The starting design is an antibody Fv, made of a heavy chain (HC) and a light chain (LC) variable domain, that sits against helices and adjoining loops of a RinA family protein from Bacilli.

Target sequence: MADKVDKLLTDYFTGDLQRKISMRVDMLNTVQEIDENTGGGRAQYKYSNAVENKMITEESDAELVALRHNKKVIDTWTSGMDKVRYQVMKEMYCRHKTWDKIALDNGVSRTTMAEWRKELKFSIEGWGLLITY

Starting design: VH: QLQLQESGPGLVKPSETLTLTCTVSGGSISESYYAWVWIRQPPGKGLEWIGHIFINGRTDYNPSLKSRVTVSVDTSKNQFSLKLNSVAATDTALYYCARSNFRFNRGAFDIWGQGTLVTVSS VL: QSALTQPASVSGSPGQSITISCTGTSSDGVLFGFASWYQQHPGKAPELMIYKVSKRPSGVSDRFSGSKSGNTASLTISGLQAEDEADYYCSSYTRDFTYVFGGGTKLTVL

Modelled complex:
Amino acid sequence: MADKVDKLLTDYFTGDLQRKISMRVDMLNTVQEIDENTGGGRAQYKYSNAVENKMITEESDAELVALRHNKKVIDTWTSGMDKVRYQVMKEMYCRHKTWDKIALDNGVSRTTMAEWRKELKFSIEGWGLLITY
Amino acid sequence: QLQLQESGPGLVKPSETLTLTCTVSGGSISESYYAWVWIRQPPGKGLEWIGHIFINGRTDYNPSLKSRVTVSVDTSKNQFSLKLNSVAATDTALYYCARSNFRFNRGAFDIWGQGTLVTVSS
Amino acid sequence: QSALTQPASVSGSPGQSITISCTGTSSDGVLFGFASWYQQHPGKAPELMIYKVSKRPSGVSDRFSGSKSGNTASLTISGLQAEDEADYYCSSYTRDFTYVFGGGTKLTVL
């Protein structure tokens, strides 16, 4: 759980979580275009029976629902951060700087940084993150 | 010890804008992992959440009120405010400010003001 | 969105135990442990009695306890006293991070 939470926070602060959401939306739209454009959906009904019952929408896609839920959880908790704490968390998870450099640049101790990371992870742990795919 | 106090008019005319201010004392409105909350209670009825604001400026509102409500924060005065537009008799209520504690209490309202009665007189 | 469902009233005799229920839907935070309970005496502001389903703030009597099962949270008051006569509200977050309150329960101590 802790490793999965750190991975999710990494995805969040690097922008990868939002990119995954956007890519999933684009993929769902492409599947709909292919189904509409084939014209031969009747000929393919035999092998695509599981697919024919779906116009996969954003609301029914388990992966997209999970990505959006998890982003909203993290958005909510980071909304309660002051600017310095937010910047430190972002720099820690983007991993372009050492912890010593982050501490110096932001005027905080490494101990404070570790405490803030622990508090963030503890704060979101009990929300029931949807880690499906 | 952190305390909250509502202030504002007790009487507002229909169609006007209700403005209330909550003053935070004994602590900082800028402390991390709190939201600053408005809740109301019509006479003889239950509690209704109006909305809240986080220190980064994000707001969330009750969907039934969202078109009429604005919550704002002034960190230099250690205050946050409620504006409710186009009030009607149904907006008559006790208005409370509160603090939502996300740090340890999963958003529970751990500190409340005393409440201020606002009457919308037709 | 669903309001949290509470009984309109409950009653008990001094010294007994009573339980107040609060039932949410799968779209609110009760399932995820975001239940809190508030006591309100007439003319007073609400006071937080229980958070995180079962935790008591400093200064709240251990006669007050909370639990949950699925989407139902429960507040139990043991050793009822006359001062416990009040209105009780549960609250939780929705998945959209808005709050909901239950309709409130009037506790009468006979």

Binder residues carry HC or LC, and numbering is sequential along each chain rather than by an antibody scheme. The HC loops mainly cover the target from Thr76 to Arg85, where a helix gives way to a loop at Gly80, Met81 and Asp82. LC Phe34, Tyr93 and Phe97 gather around target Trp127, while LC Asp96 forms a salt bridge with target Lys72. All structures and outcomes here are computed predictions, not measurements. The starting design serves as the current lead until a candidate beats it.

HC Asn56, in CDR-H2, hydrogen-bonds to target Ser79 and rests against it. Would HC Asn56Thr be worth keeping for predicted binding?

Result: No, predicted binding declines. The candidate has no reliably placed complex, so its contacts are unknown. Threonine is also polar, but its branched shape may fit less well here.

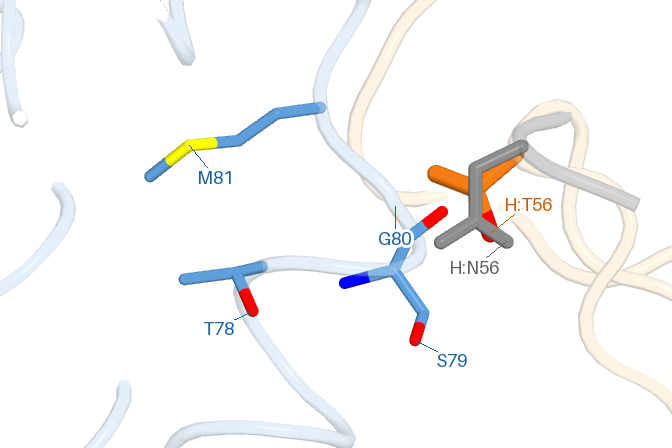
HC Asn56Thr laid onto the lead's pose, with the old side chain in gray, the new one in orange, and target Thr78 to Met81 in blue. In every panel, a dashed line is a polar contact in that particular model; the discussion ignores those that don't recur across predictions.

Next door, HC Ile55 lies against target Gly80, Met81 and Asp82. Which direction does modelled binding move with HC Ile55Ala?

Result: Downward, and the binder's placement becomes uncertain. Alanine is probably too small to cover the loop as isoleucine does.

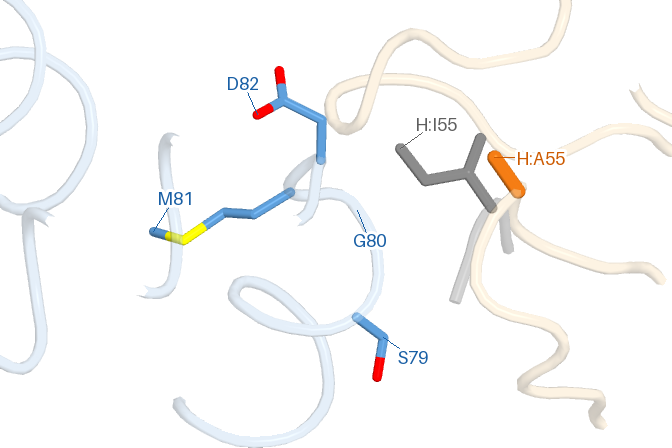
HC Ile55Ala laid onto the lead's pose, beside target Ser79 to Asp82.

HC Tyr33, in CDR-H1, touches target Trp77, Met81 and Arg85, and its backbone hydrogen-bonds to that of Gly80. Is the HC Tyr33Gln candidate predicted to bind less well than the current lead?

Result: Yes, less well. No dependable pose emerges. Glutamine could make the same backbone bond, so the missing aromatic surface is the likelier cause.

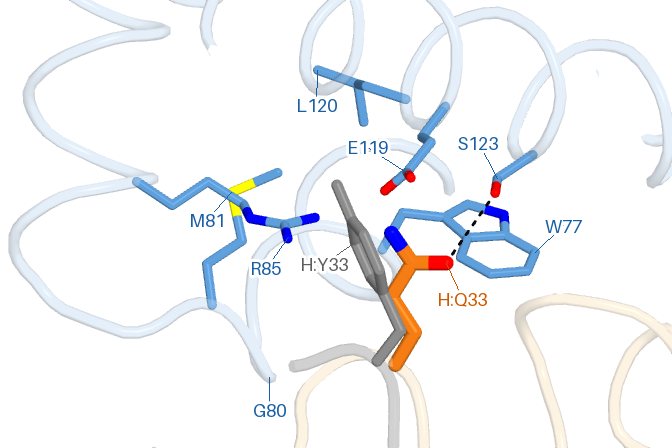
HC Tyr33Gln among target Trp77, Gly80, Met81 and Arg85.

HC Asn56Tyr puts an aromatic ring in place of the small amide that bonds to target Ser79. Any predicted binding penalty?

Result: Yes, a penalty. The complex cannot be modelled with confidence, though the ring may simply be too bulky for this spot.

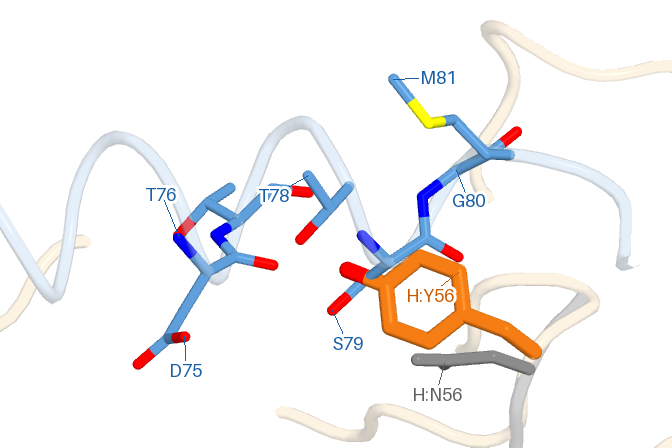
HC Asn56Tyr laid onto the lead's pose, near target Thr78, Ser79, Gly80 and Met81.

HC Arg58, in CDR-H2, hydrogen-bonds to target Thr76 and leans on Thr76 and Ser79. If HC Arg58Leu were adopted, would it be worth keeping?

Result: Yes, predicted binding improves, and this candidate becomes the current lead. The leucine rests on target Asp75 and Ser79. HC Asp60 gains a salt bridge with target Lys72, and CDR-H1 adds hydrogen bonds to target Gly80 and Arg85, although some packing by HC Tyr33 and Ile55 is lost. A neutral side chain may suit a helix face that carries both charges, leaving the target lysine freer to pair.

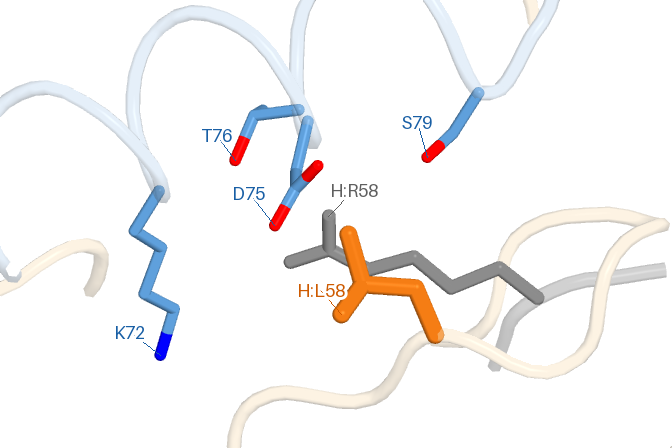
HC Arg58Leu beside target Lys72, Asp75, Thr76 and Ser79.

LC Gly33, in CDR-L1, makes no consistent contact with the target. Which way does predicted binding move with LC Gly33Lys?

Result: Upward, by a large margin, and the substitution joins the lead. The lysine lies along target Trp127 and hydrogen-bonds to the backbone of Gly126 and Trp127. CDR-H2 also gains contacts at target Ser79 and Gly80, while the newly added CDR-H1 bonds disappear. The likely benefit is reach: lysine offers a hydrocarbon stem to the ring and an amine to backbone carbonyls at the end of a helix.

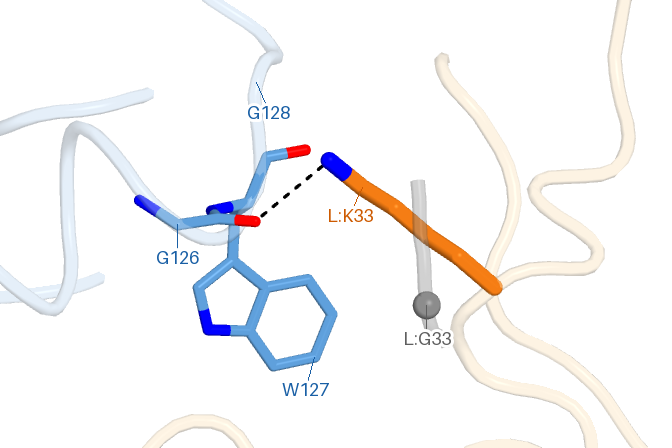
LC Gly33Lys beside target Gly126, Trp127 and Gly128.

In this lead, LC Phe97 of CDR-L3 nestles among target His69, Lys72, Val73 and Leu129. Is LC Phe97Tyr expected to bind less well?

Result: Yes, far less well, with no trustworthy placement on the target. Tyrosine adds only a hydroxyl, which suggests that the site lacks either room or a polar partner for it.

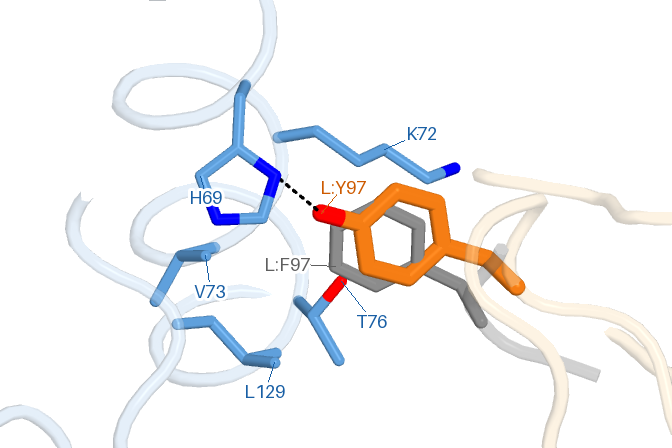
LC Phe97Tyr among target His69, Lys72, Val73, Thr76 and Leu129.

HC Asn56 now has a backbone-to-backbone hydrogen bond with target Ser79 as well as its earlier contacts there. Any predicted penalty from HC Asn56Thr in this setting?

Result: Yes, a penalty. Threonine still touches and hydrogen-bonds to target Ser79, but the bond between backbones goes. HC Phe54 and Ile55 also leave target Gly80, and HC Ser32 loses a bond to target Asp82. Branching close to the backbone may disturb how CDR-H2 sits.

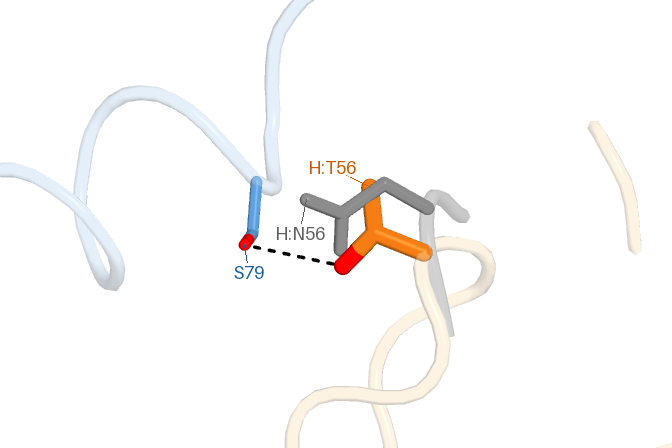
HC Asn56Thr beside target Ser79.

HC Phe104, in CDR-H3, only grazes target Glu119. Would HC Phe104Asn be worth adopting?

Result: Not especially; predicted binding barely changes, and the lead keeps its phenylalanine. Asparagine brushes the same glutamate just as lightly, so this side chain seems to contribute little.

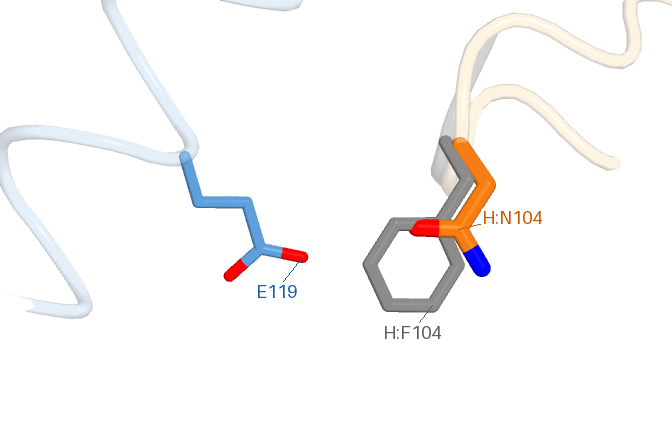
HC Phe104Asn near target Glu119.

With HC Asn56 holding target Ser79 through both backbone and side chain, where does HC Asn56Tyr take the current lead's predicted binding?

Result: Sharply downward. Tyrosine touches target Ser79 and Met81 and hydrogen-bonds to the backbone of Met81 and Lys83, but gives up the bonds to Ser79. HC Ser32 again loses a bond to target Asp82. The new contacts apparently cannot replace the close fit of asparagine.

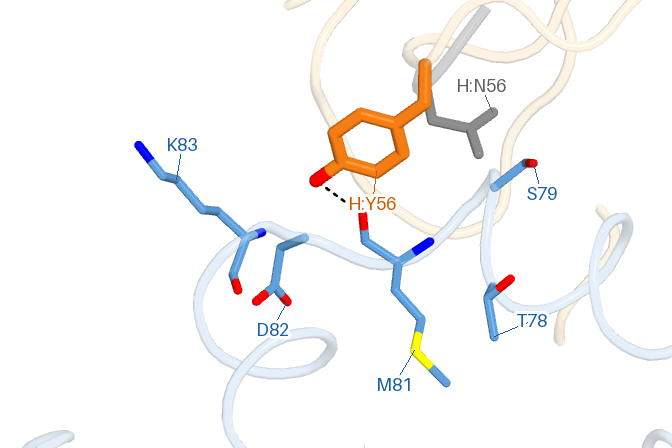
HC Asn56Tyr beside target Ser79, Met81, Asp82 and Lys83.

HC Leu58 rests on target Asp75 and Ser79. Does the HC Leu58Glu candidate, as modelled, bind less well than the current lead?

Result: Yes, much less well. Glutamate keeps contact with target Ser79 but not Asp75, and LC Lys33 no longer lies against target Trp127. Repulsion from the nearby aspartate is a plausible cause. Leucine thus outranks both charged residues seen here.

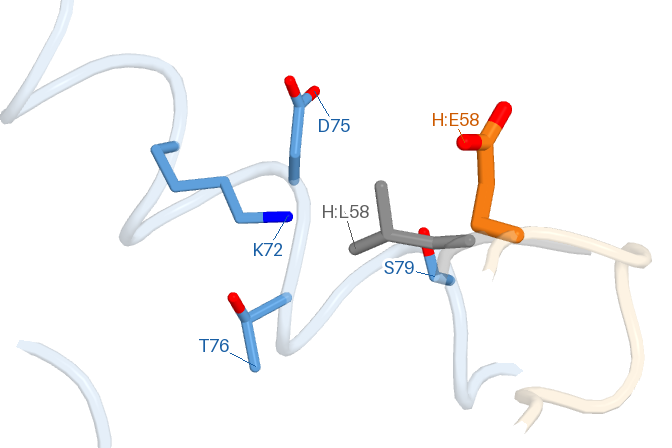
HC Leu58Glu beside target Lys72, Asp75, Thr76 and Ser79.

LC Phe97Ile puts a branched aliphatic side chain where the ring meets target His69, Lys72, Val73 and Leu129. Any cost to predicted binding?

Result: Yes, a large one, and the pose is left unresolved. Taken with the tyrosine candidate, this suggests that the site needs the flat shape of phenylalanine as well as its nonpolar character.

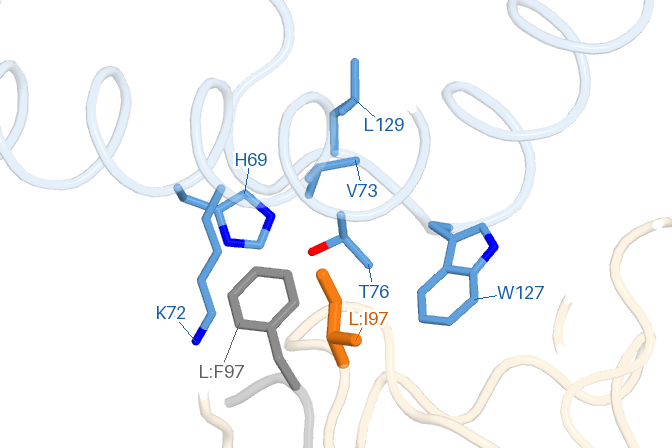
LC Phe97Ile among target His69, Lys72, Val73, Trp127 and Leu129.

Its neighbor LC Thr98 has no lasting contact with the target. Would LC Thr98Asn be worth keeping?

Result: No, predicted binding declines. Asparagine does not engage the target either, so the contacts do not explain the drop.

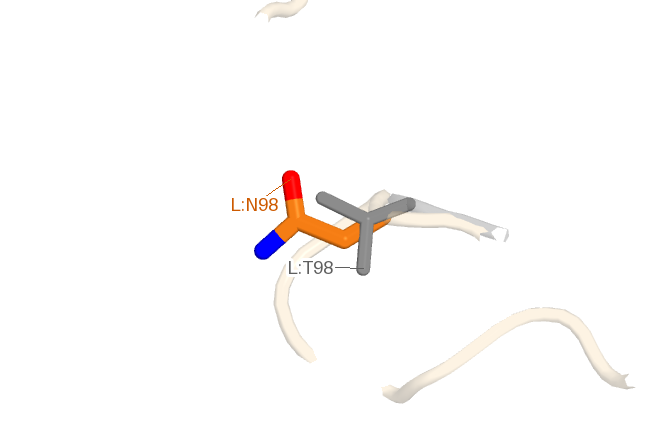
LC Thr98Asn, with no target residue close enough to be drawn.

LC Tyr99, also in CDR-L3, likewise lacks a regular partner on the target. Which direction does computed binding move with LC Tyr99Trp?

Result: Upward, making this candidate the current lead. The new side chain packs against target Trp127, probably because its larger ring system spans a gap that tyrosine leaves open. Elsewhere, HC Ser32 gains packing and a hydrogen bond with target Arg85, and the HC Ile55 backbone bonds to that of target Ser79.

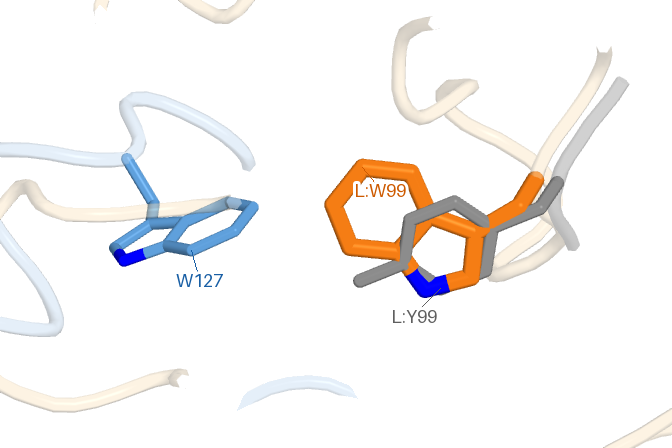
LC Tyr99Trp beside target Trp127.

HC Tyr33 now lies against target Trp77 and Met81 and hydrogen-bonds to the backbone of Gly80 and Leu120. Is HC Tyr33Gly predicted to bind less well?

Result: Yes, far less well. Glycine retains only the backbone bond to target Gly80, and the binder shifts. HC Ser32 loses its bonds to target Asp82 and Arg85, while HC Asn105 gains bonds to target Glu119 and Ser123. As with glutamine, losing the ring seems to remove an anchor.

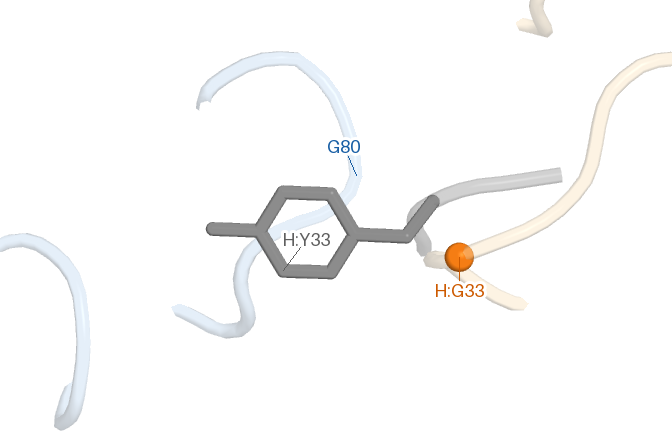
HC Tyr33Gly near target Gly80, with the lead laid onto the candidate's pose.

LC Tyr93, in CDR-L3, packs against target Trp127 and Leu129. Any predicted binding penalty from LC Tyr93Trp?

Result: Yes, a heavy one. Tryptophan keeps those contacts and also reaches target Thr76 and Trp77. However, HC Ser32 loses its bond to target Arg85, HC Ile55 its backbone bond to target Ser79, and HC Phe104 its contact with target Phe122. The extra bulk may nudge the HC loops out of place.

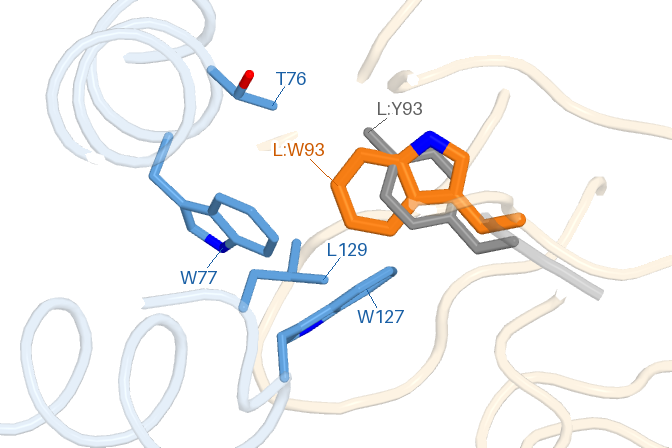
LC Tyr93Trp among target Thr76, Trp77, Trp127 and Leu129.

LC Tyr93Asp replaces that same ring, against target Trp127 and Leu129, with a short acidic side chain. Which way does predicted binding move?

Result: Steeply downward, with no convincing pose. Aspartate probably both removes packing and places a charge against a nonpolar surface.

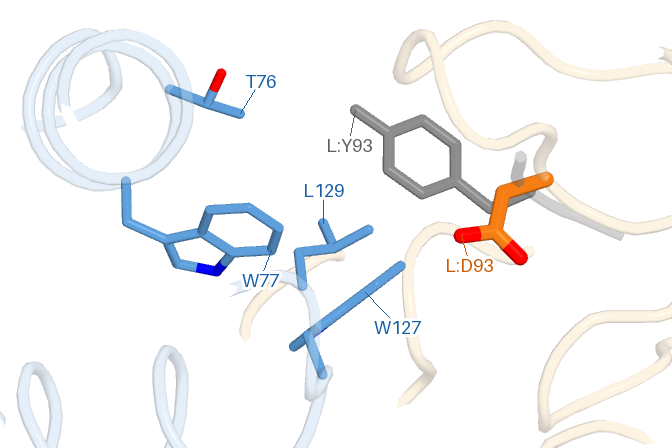
LC Tyr93Asp laid onto the lead's pose, near target Thr76, Trp77, Trp127 and Leu129.

The best design of the series carries HC Arg58Leu, LC Gly33Lys and LC Tyr99Trp. It is predicted to bind far better than the start, and its interface is modelled with confidence.

Final design: VH: QLQLQESGPGLVKPSETLTLTCTVSGGSISESYYAWVWIRQPPGKGLEWIGHIFINGLTDYNPSLKSRVTVSVDTSKNQFSLKLNSVAATDTALYYCARSNFRFNRGAFDIWGQGTLVTVSS VL: QSALTQPASVSGSPGQSITISCTGTSSDGVLFKFASWYQQHPGKAPELMIYKVSKRPSGVSDRFSGSKSGNTASLTISGLQAEDEADYYCSSYTRDFTWVFGGGTKLTVL

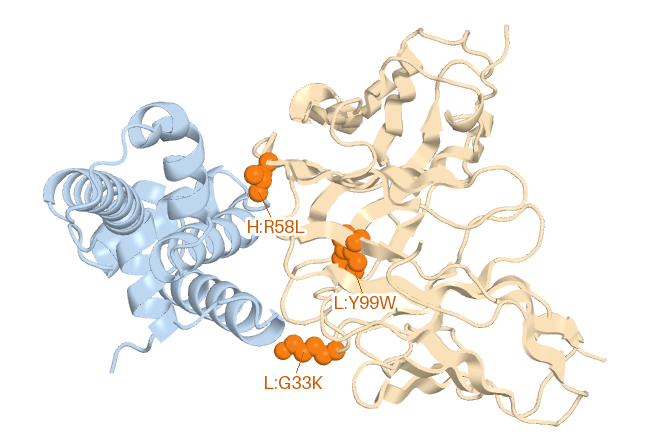
The whole final complex, with the target in pale blue, the binder in pale orange, and the side chains that differ from the start as orange spheres.

Against this target, the predictions favor a binder that surrounds Trp127 and follows the stretch from Ser79 to Asp82 closely. Around target Trp127, they favor a long hydrogen-bond donor, lysine, at LC position 33 and a large aromatic, tryptophan, at LC position 99. These join LC Phe34, LC Tyr93 and HC Phe102 against the ring. LC position 93 does best with a mid-sized aromatic, and LC position 97 with a plain phenyl ring against target His69, Lys72 and Val73.

On the HC side, the predictions favor aromatic Tyr33, hydrophobic Ile55, the compact amide of Asn56 for bonding to target Ser79, and neutral Leu58 beside target Asp75. HC position 104 accepts either phenylalanine or asparagine. The predictions argue against trimming HC Tyr33 or Ile55, placing acids at HC position 58 or LC position 93, and swapping HC Asn56, LC Phe97 or LC Thr98 for the alternatives tried. They also warn against adding bulk at HC position 56 or LC position 93, where touching more of the target comes at the cost of existing hydrogen bonds.